Interviewer: The target is the ferric uptake regulation protein from Bacillota.

Target sequence: MAEYETKQKRILLDFLRAHPDRGFSVEELYSALCEAGPIEQVPGKSTIYRFIPKLVSEGLVKRFSGEHGRQFAYQIVSCDHCDAHLHLKCTACGGLYHMDHAVSERIMNEVLSRSNFSLDEKETVLFGVCNGCKERRKE

Starting minibinder: MSPADADRIIDLLMPALGDYDLHAVAVAHDNLPDDDFVREVRRIMRNRPGAAEYVARVEQIIREANQ

Computed backbone of the complex, before any changes:
Amino acid sequence: MAEYETKQKRILLDFLRAHPDRGFSVEELYSALCEAGPIEQVPGKSTIYRFIPKLVSEGLVKRFSGEHGRQFAYQIVSCDHCDAHLHLKCTACGGLYHMDHAVSERIMNEVLSRSNFSLDEKETVLFGVCNGCKERRKE
Amino acid sequence: MSPADADRIIDLLMPALGDYDLHAVAVAHDNLPDDDFVREVRRIMRNRPGAAEYVARVEQIIREANQ
Repeated sequence: MAEYETKQKRILLDFLRAHPDRGFSVEELYSALCEAGPIEQVPGKSTIYRFIPKLVSEGLVKRFSGEHGRQFAYQIVSCDHCDAHLHLKCTACGGLYHMDHAVSERIMNEVLSRSNFSLDEKETVLFGVCNGCKERRKE
Repeated sequence: MSPADADRIIDLLMPALGDYDLHAVAVAHDNLPDDDFVREVRRIMRNRPGAAEYVARVEQIIREANQ
């Protein structure tokens, strides 16, 4: 039981780690795993739906709202020691980066003090364009 | 109830539910006995178009799994 679930969790995590610049819906993740084969090792959709929230709560994977409502996209966090950090996603290249810890703390404290709102850093992703992509657009 | 039955239920409910609710269904299936699971699915499906038909089909899958 535990060894089987550990293998399935590992399969999901290894796949996401191989694609650090892309988010996947559960449907996309399942389809991509099936294409990679062998099919007998692919976790079922119910298993993926069960495990993905655990990876998000552990801080290994970020969840974002998908297009038009009902699907989330899930993307690996590239930081090995990302405790209480806000994350930044580039809408041009798809990269997911962590914000500096001190900057993250200041922003979270400012929102708390001025808006009476405690940001959930595990669920929060800020979208924008990274400087590398902005420089390429000038050219 | 088997993992294959859970997959059938997820596929069945996918047209009606978004990912947040599908995660809740998958967790409920893993953690609840069948009667409590059906009650949770009914709660999640409340006020959705076709809810009664979806729940009846879930109940049928569970009945088949218990035969």

All structures and outcomes here are computed predictions, untested by experiment.

Is the D19W candidate predicted to bind the target more tightly than the starting design?

Designer: No, less tightly in the prediction. A bulky tryptophan replaces a small acidic residue on binder helix 2. Neither version can be placed reliably on the target, so contacts cannot explain the drop. The starting design remains the running best.

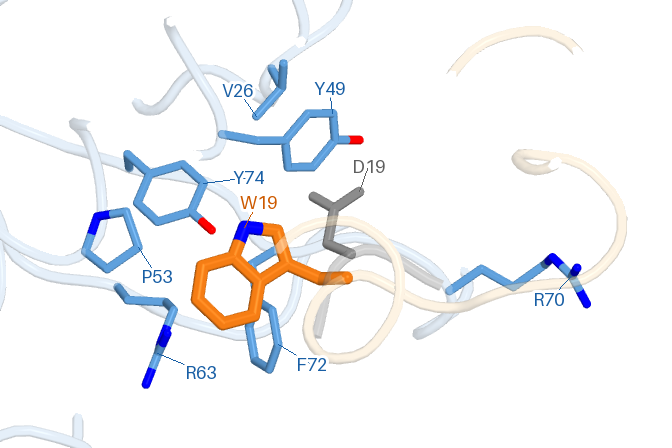
D19W, with the old side chain gray, the new one orange and target residues, including Y49, R70 and F72, blue. Here and below, any dashes link polar atoms that lie close in one sampled model; only those that persist from model to model count as bonds in the text.

Interviewer: Does H23Y bind more tightly or more loosely than the running best?

Designer: Far more tightly, by prediction. The binder now has a well-defined position, with its new helix 2 tyrosine lying against target Y49, I52 and P53 and hydrogen bonding to target R63 and Y74. The larger ring probably covers this nonpolar patch better than histidine, while its hydroxyl can reach polar neighbours. H23Y is carried forward.

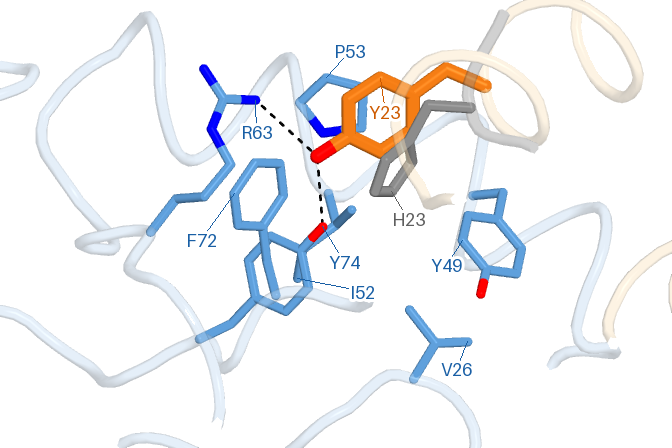
H23Y, with target Y49, I52, P53, R63 and Y74.

Interviewer: With Y20R/D30Q, does the binder become less sticky toward the target?

Designer: No, it is predicted to become stickier. At binder position 20, arginine keeps tyrosine's contact with target F72, leaves R63, and hydrogen bonds to S65 and the G69 backbone. Binder position 30 trades a salt bridge with target R50 for packing against P53 and K54 and a hydrogen bond to the K54 backbone. The binder also shifts, moving its D7 from target G44 and K45 toward T47. Neither change can be credited alone, and both are kept.

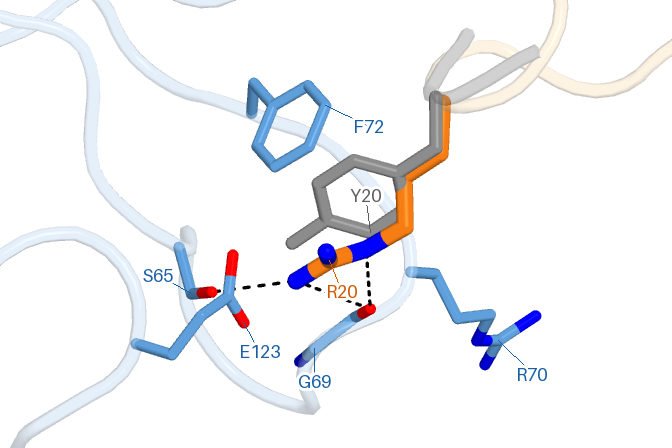
Y20R, with the old binder overlaid on the new pose beside target S65, G69 and F72.

Interviewer: What happens to binding if we go with D7Q?

Designer: Predicted binding gets much weaker. On binder helix 1, D7 rests against target S46 and T47, hydrogen bonds to T47 and forms a salt bridge with R50. Neutral glutamine retains only the hydrogen bond, suggesting that aspartate's charge and compact fit matter. D7 stays.

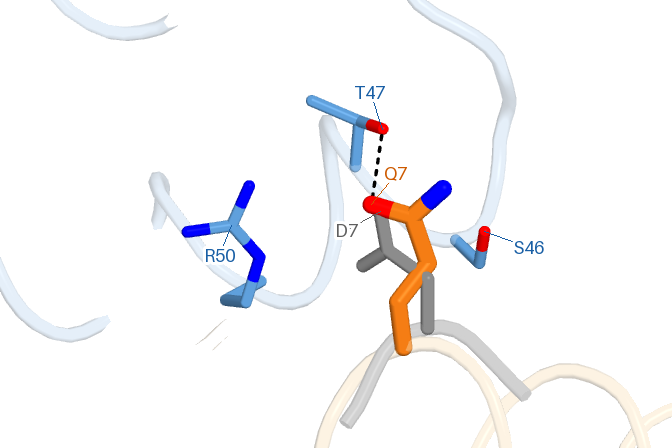
D7Q, with target S46, T47 and R50.

Interviewer: Does D19Y/R20I/Y23L/Q30R bind more tightly than the running best?

Designer: No, far less tightly in the prediction, and it has no dependable placement. Binder D19 normally hydrogen bonds to target Y49 and the F72 backbone. This candidate replaces it along with the binder's aromatic Y23 and hydrogen-bonding R20 and Q30, so the damage cannot be assigned to one position. All four changes are dropped.

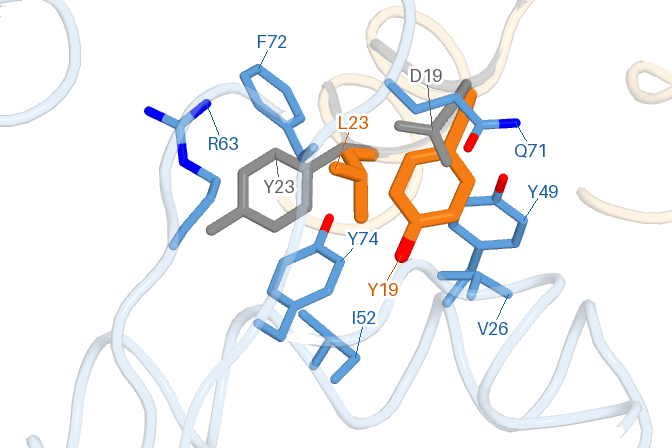
Y23L and D19Y, overlaid on the earlier design's pose beside target Y49, I52, Q71 and F72.

Interviewer: Is binding tighter or looser with R20K/V27L/H29M/P33S?

Designer: Tighter, as modelled. Binder K20 gives up the hydrogen bond to target S65 but keeps the one to the G69 backbone, and now lies along R70 and Q71 as well as F72. Binder L27 touches target P53, as valine does. Binder H29 only grazes target R50, and neither M29 nor either residue at binder position 33 makes a lasting contact. Lysine's fit along the target loop is a plausible cause, though it is not isolated. All four changes join the running best.

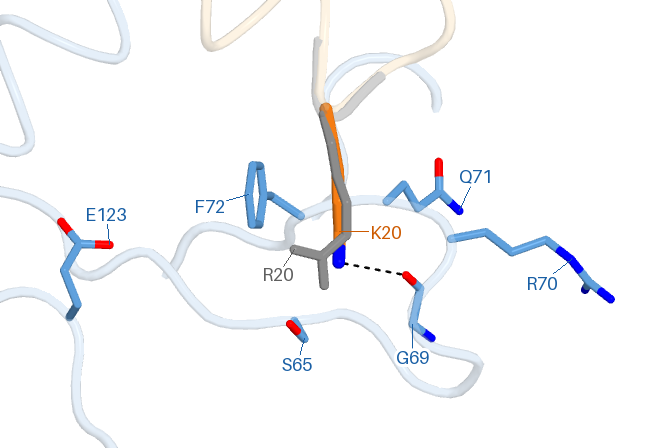
R20K, with target S65, G69, R70, Q71 and F72.

Interviewer: Does K20E make the binder less sticky?

Designer: Yes, it is predicted to be less sticky. Glutamate still touches target F72 but loses R70, Q71 and the bond to the G69 backbone. Unlike lysine, its side chain cannot donate a hydrogen bond to a backbone carbonyl, which may explain the decline. Binder Q30 gains a hydrogen bond to target S57, apparently too little to compensate. K20 stays.

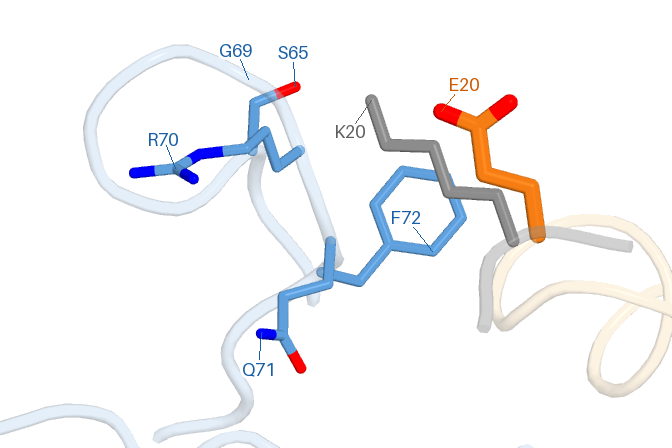
K20E, with target G69, R70, Q71 and F72.

Interviewer: What happens with P3E/K20E/R48T/A52E?

Designer: Computed binding gets weaker. Binder E20 touches target R70 and F72 but again lacks the G69 bond. Binder E3 reaches target R50, but brings a negative charge close to target E5, where proline sits uncharged. Binder positions 48 and 52 have no lasting target contact before or after. Since K20E is unfavourable alone, it could account for much of this. The running best stands.

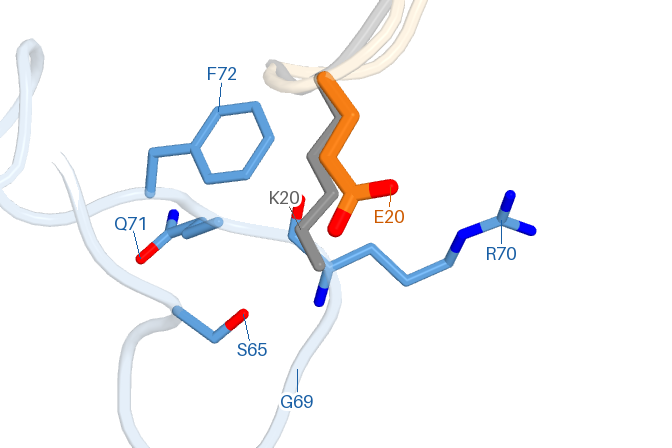
K20E in this combination, with target G69, R70, Q71 and F72.

Interviewer: Does P3T/D7S bind more tightly than the running best?

Designer: No, it is expected to bind far less tightly. Binder S7 merely brushes target G44, K45 and S46, without the T47 hydrogen bond or R50 salt bridge. Binder position 3 loses target E5, and binder K20 loses target R70. Taken with D7Q, this points to the missing aspartate as the likely main cost. Neither change is kept.

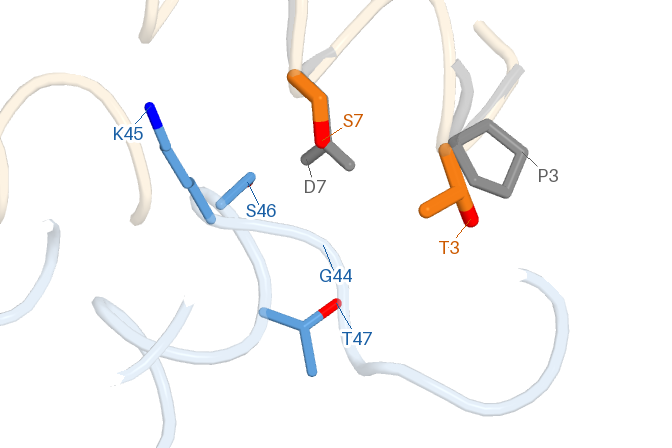
D7S and P3T, with the old binder overlaid on the new pose beside target G44, K45, S46 and T47.

Interviewer: Does D19I bind more tightly or more loosely?

Designer: Far more loosely, by prediction, with no reliable position on the target. Binder D19 nestles against target Y49 and Q71 and hydrogen bonds to Y49 and the F72 backbone. Isoleucine's branched, nonpolar side chain can form neither bond, so it probably removes a polar anchor. D19 stays.

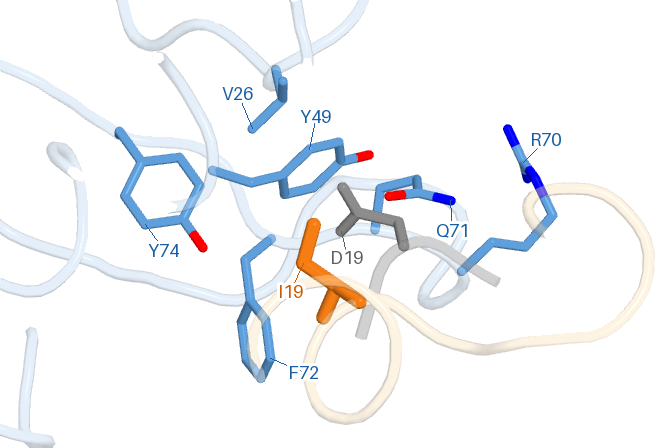
D19I, with target Y49, Q71 and F72.

Interviewer: With I10S/Q30D, does the binder become less sticky?

Designer: Yes, much less sticky in the prediction. Binder I10 spans target S46, Y49 and R50, whereas the small serine reaches only S46. Binder D30 forms a salt bridge with target K54 but gives up glutamine's packing and backbone bond. Other contacts slip too, including binder D7's packing against target T47. The lost contacts seem to outweigh the new charge pair, and both changes are dropped.

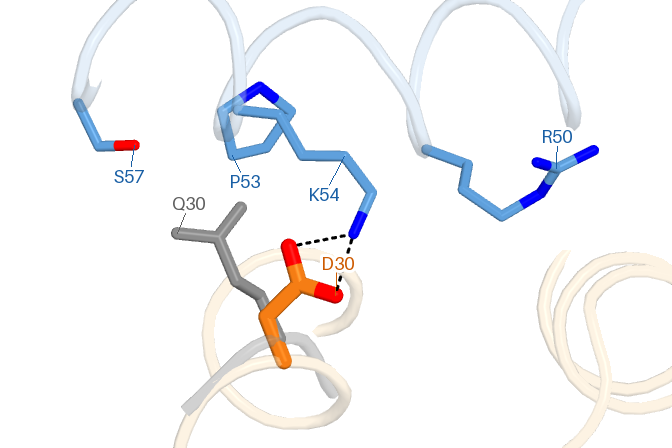
Q30D, with target R50, P53, K54 and S57.

Interviewer: What does P3A do to binding?

Designer: Very little; predicted binding is roughly unchanged. Proline rests on target E5, while alanine only skims E5 and R50, and binder D7 loses its packing against target T47. The proline's contact therefore seems to contribute little. With no gain, the running best keeps P3.

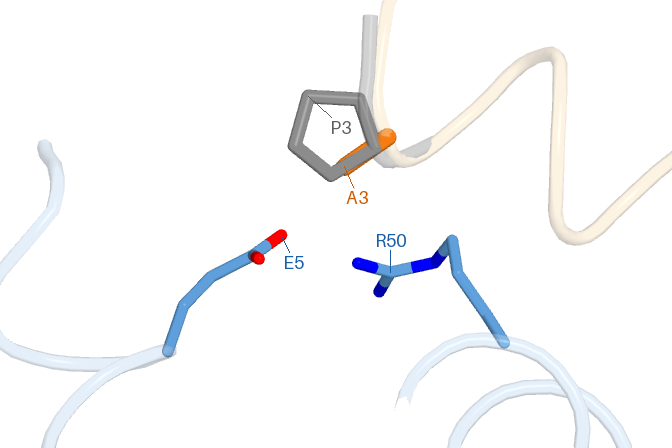
P3A, with target E5 and R50.

Interviewer: Does A6E/I10M bind more tightly than the running best?

Designer: No, far less tightly, as modelled. Binder A6 hardly reaches target R50, whereas glutamate forms a salt bridge with it and a hydrogen bond to S46. However, binder M10 keeps only target S46 and Y49, losing R50. The binder shifts, and its D7 exchanges the bond to target T47 for one to the K45 backbone. Either change might be displacing helix 1 from a better arrangement, and neither is kept.

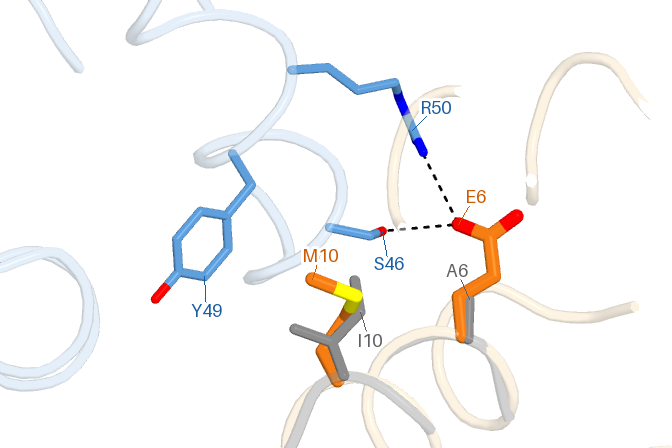
I10M and A6E, with the old binder overlaid on the new pose beside target S46, Y49 and R50.

Interviewer: Is the P3Q candidate a tighter or looser binder?

Designer: Neither; it is predicted to bind about as well. Glutamine lies against target R50 instead of E5. As with alanine, the start of binder helix 1 appears to tolerate a neutral replacement. The running best is unchanged.

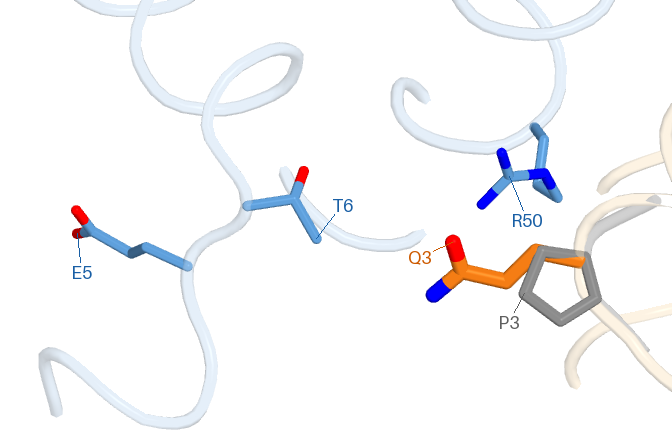
P3Q, with target E5, T6 and R50.

Interviewer: Does M14Q/D19N/K20L/A26I make the binder less sticky?

Designer: Yes, far less sticky by prediction, and its placement becomes uncertain. In the running best, binder M14 lies across target K45, S46 and Y49, and binder A26 sits against target P53. This candidate makes the former polar and the latter bulky, while removing the charges of binder D19 and K20. Earlier single changes make those two positions suspects, but the effects cannot be separated. None of these changes is kept.

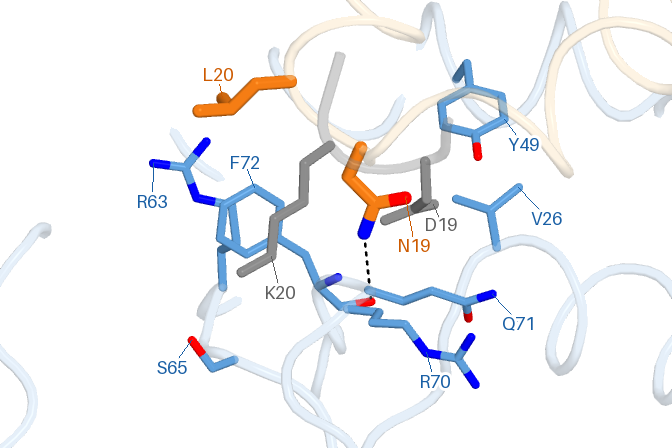
D19N and K20L, with target Y49, R70, Q71 and F72.

Interviewer: What happens if we go with I10Q/D11N/L27I/Q30H?

Designer: Predicted binding gets much weaker. On the binder's helix 1, Q10 loses target Y49 and R50, N11 loses the hydrogen bond to target S46, and D7 lets go of target T47. On helix 2, binder I27 still touches target P53, while binder H30 keeps target P53 and K54 and moves its backbone bond to R50. The harm probably lies mostly in helix 1, and the candidate is set aside.

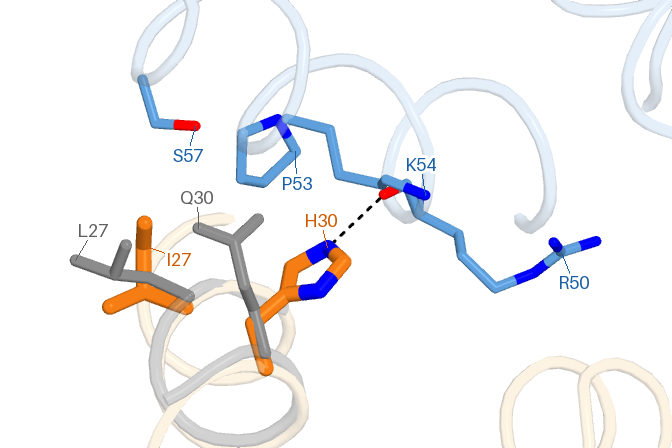
Q30H and L27I, with target R50, P53 and K54.

Interviewer: Which design is best overall?

Designer: The one carrying Y20K/H23Y/V27L/H29M/D30Q/P33S relative to the start. It is predicted to bind far better, with a confidently modelled interface.

Final sequence: MSPADADRIIDLLMPALGDKDLYAVALAMQNLSDDDFVREVRRIMRNRPGAAEYVARVEQIIREANQ

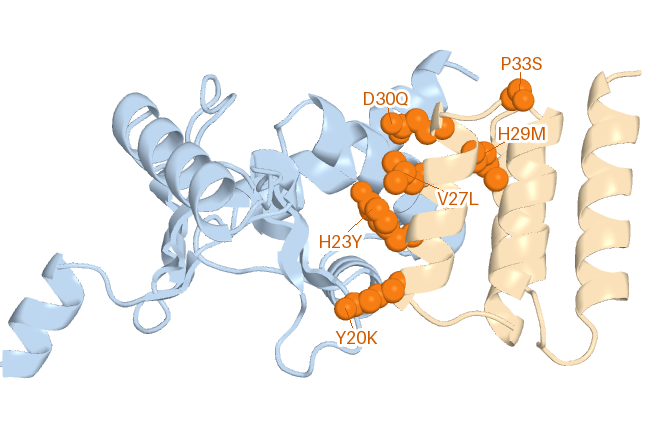
The final complex, with the target pale blue, the binder pale orange and side chains that differ from the start as orange spheres.

Interviewer: What does this target want from a binder?

Designer: The predictions favor nonpolar packing around target Y49 and P53, flanked by polar anchors. On binder helix 2, that means tyrosine at 23, whose ring ends up against target I52, P53, R63, F72 and Y74. Beside it, they favor aspartate at binder position 19 for target Y49 and the F72 backbone, and a flexible hydrogen-bond donor such as lysine at 20 for the target's G69 loop. Binder A26, L27 and Q30 cover target P53, though their individual value is not isolated.

On binder helix 1, the predictions favor aspartate at 7 for target T47 and R50. Less directly, they support the binder's hydrophobic I10 and M14 against target Y49, and its D11 for target S46. Binder position 3 accepts proline, alanine or glutamine.

They argue against replacing binder D7 or D19, or putting glutamate at 20. Every candidate altering binder I10 also fares much worse, although always alongside other changes. Finally, they discourage gaining a salt bridge at the expense of existing packing and hydrogen bonds.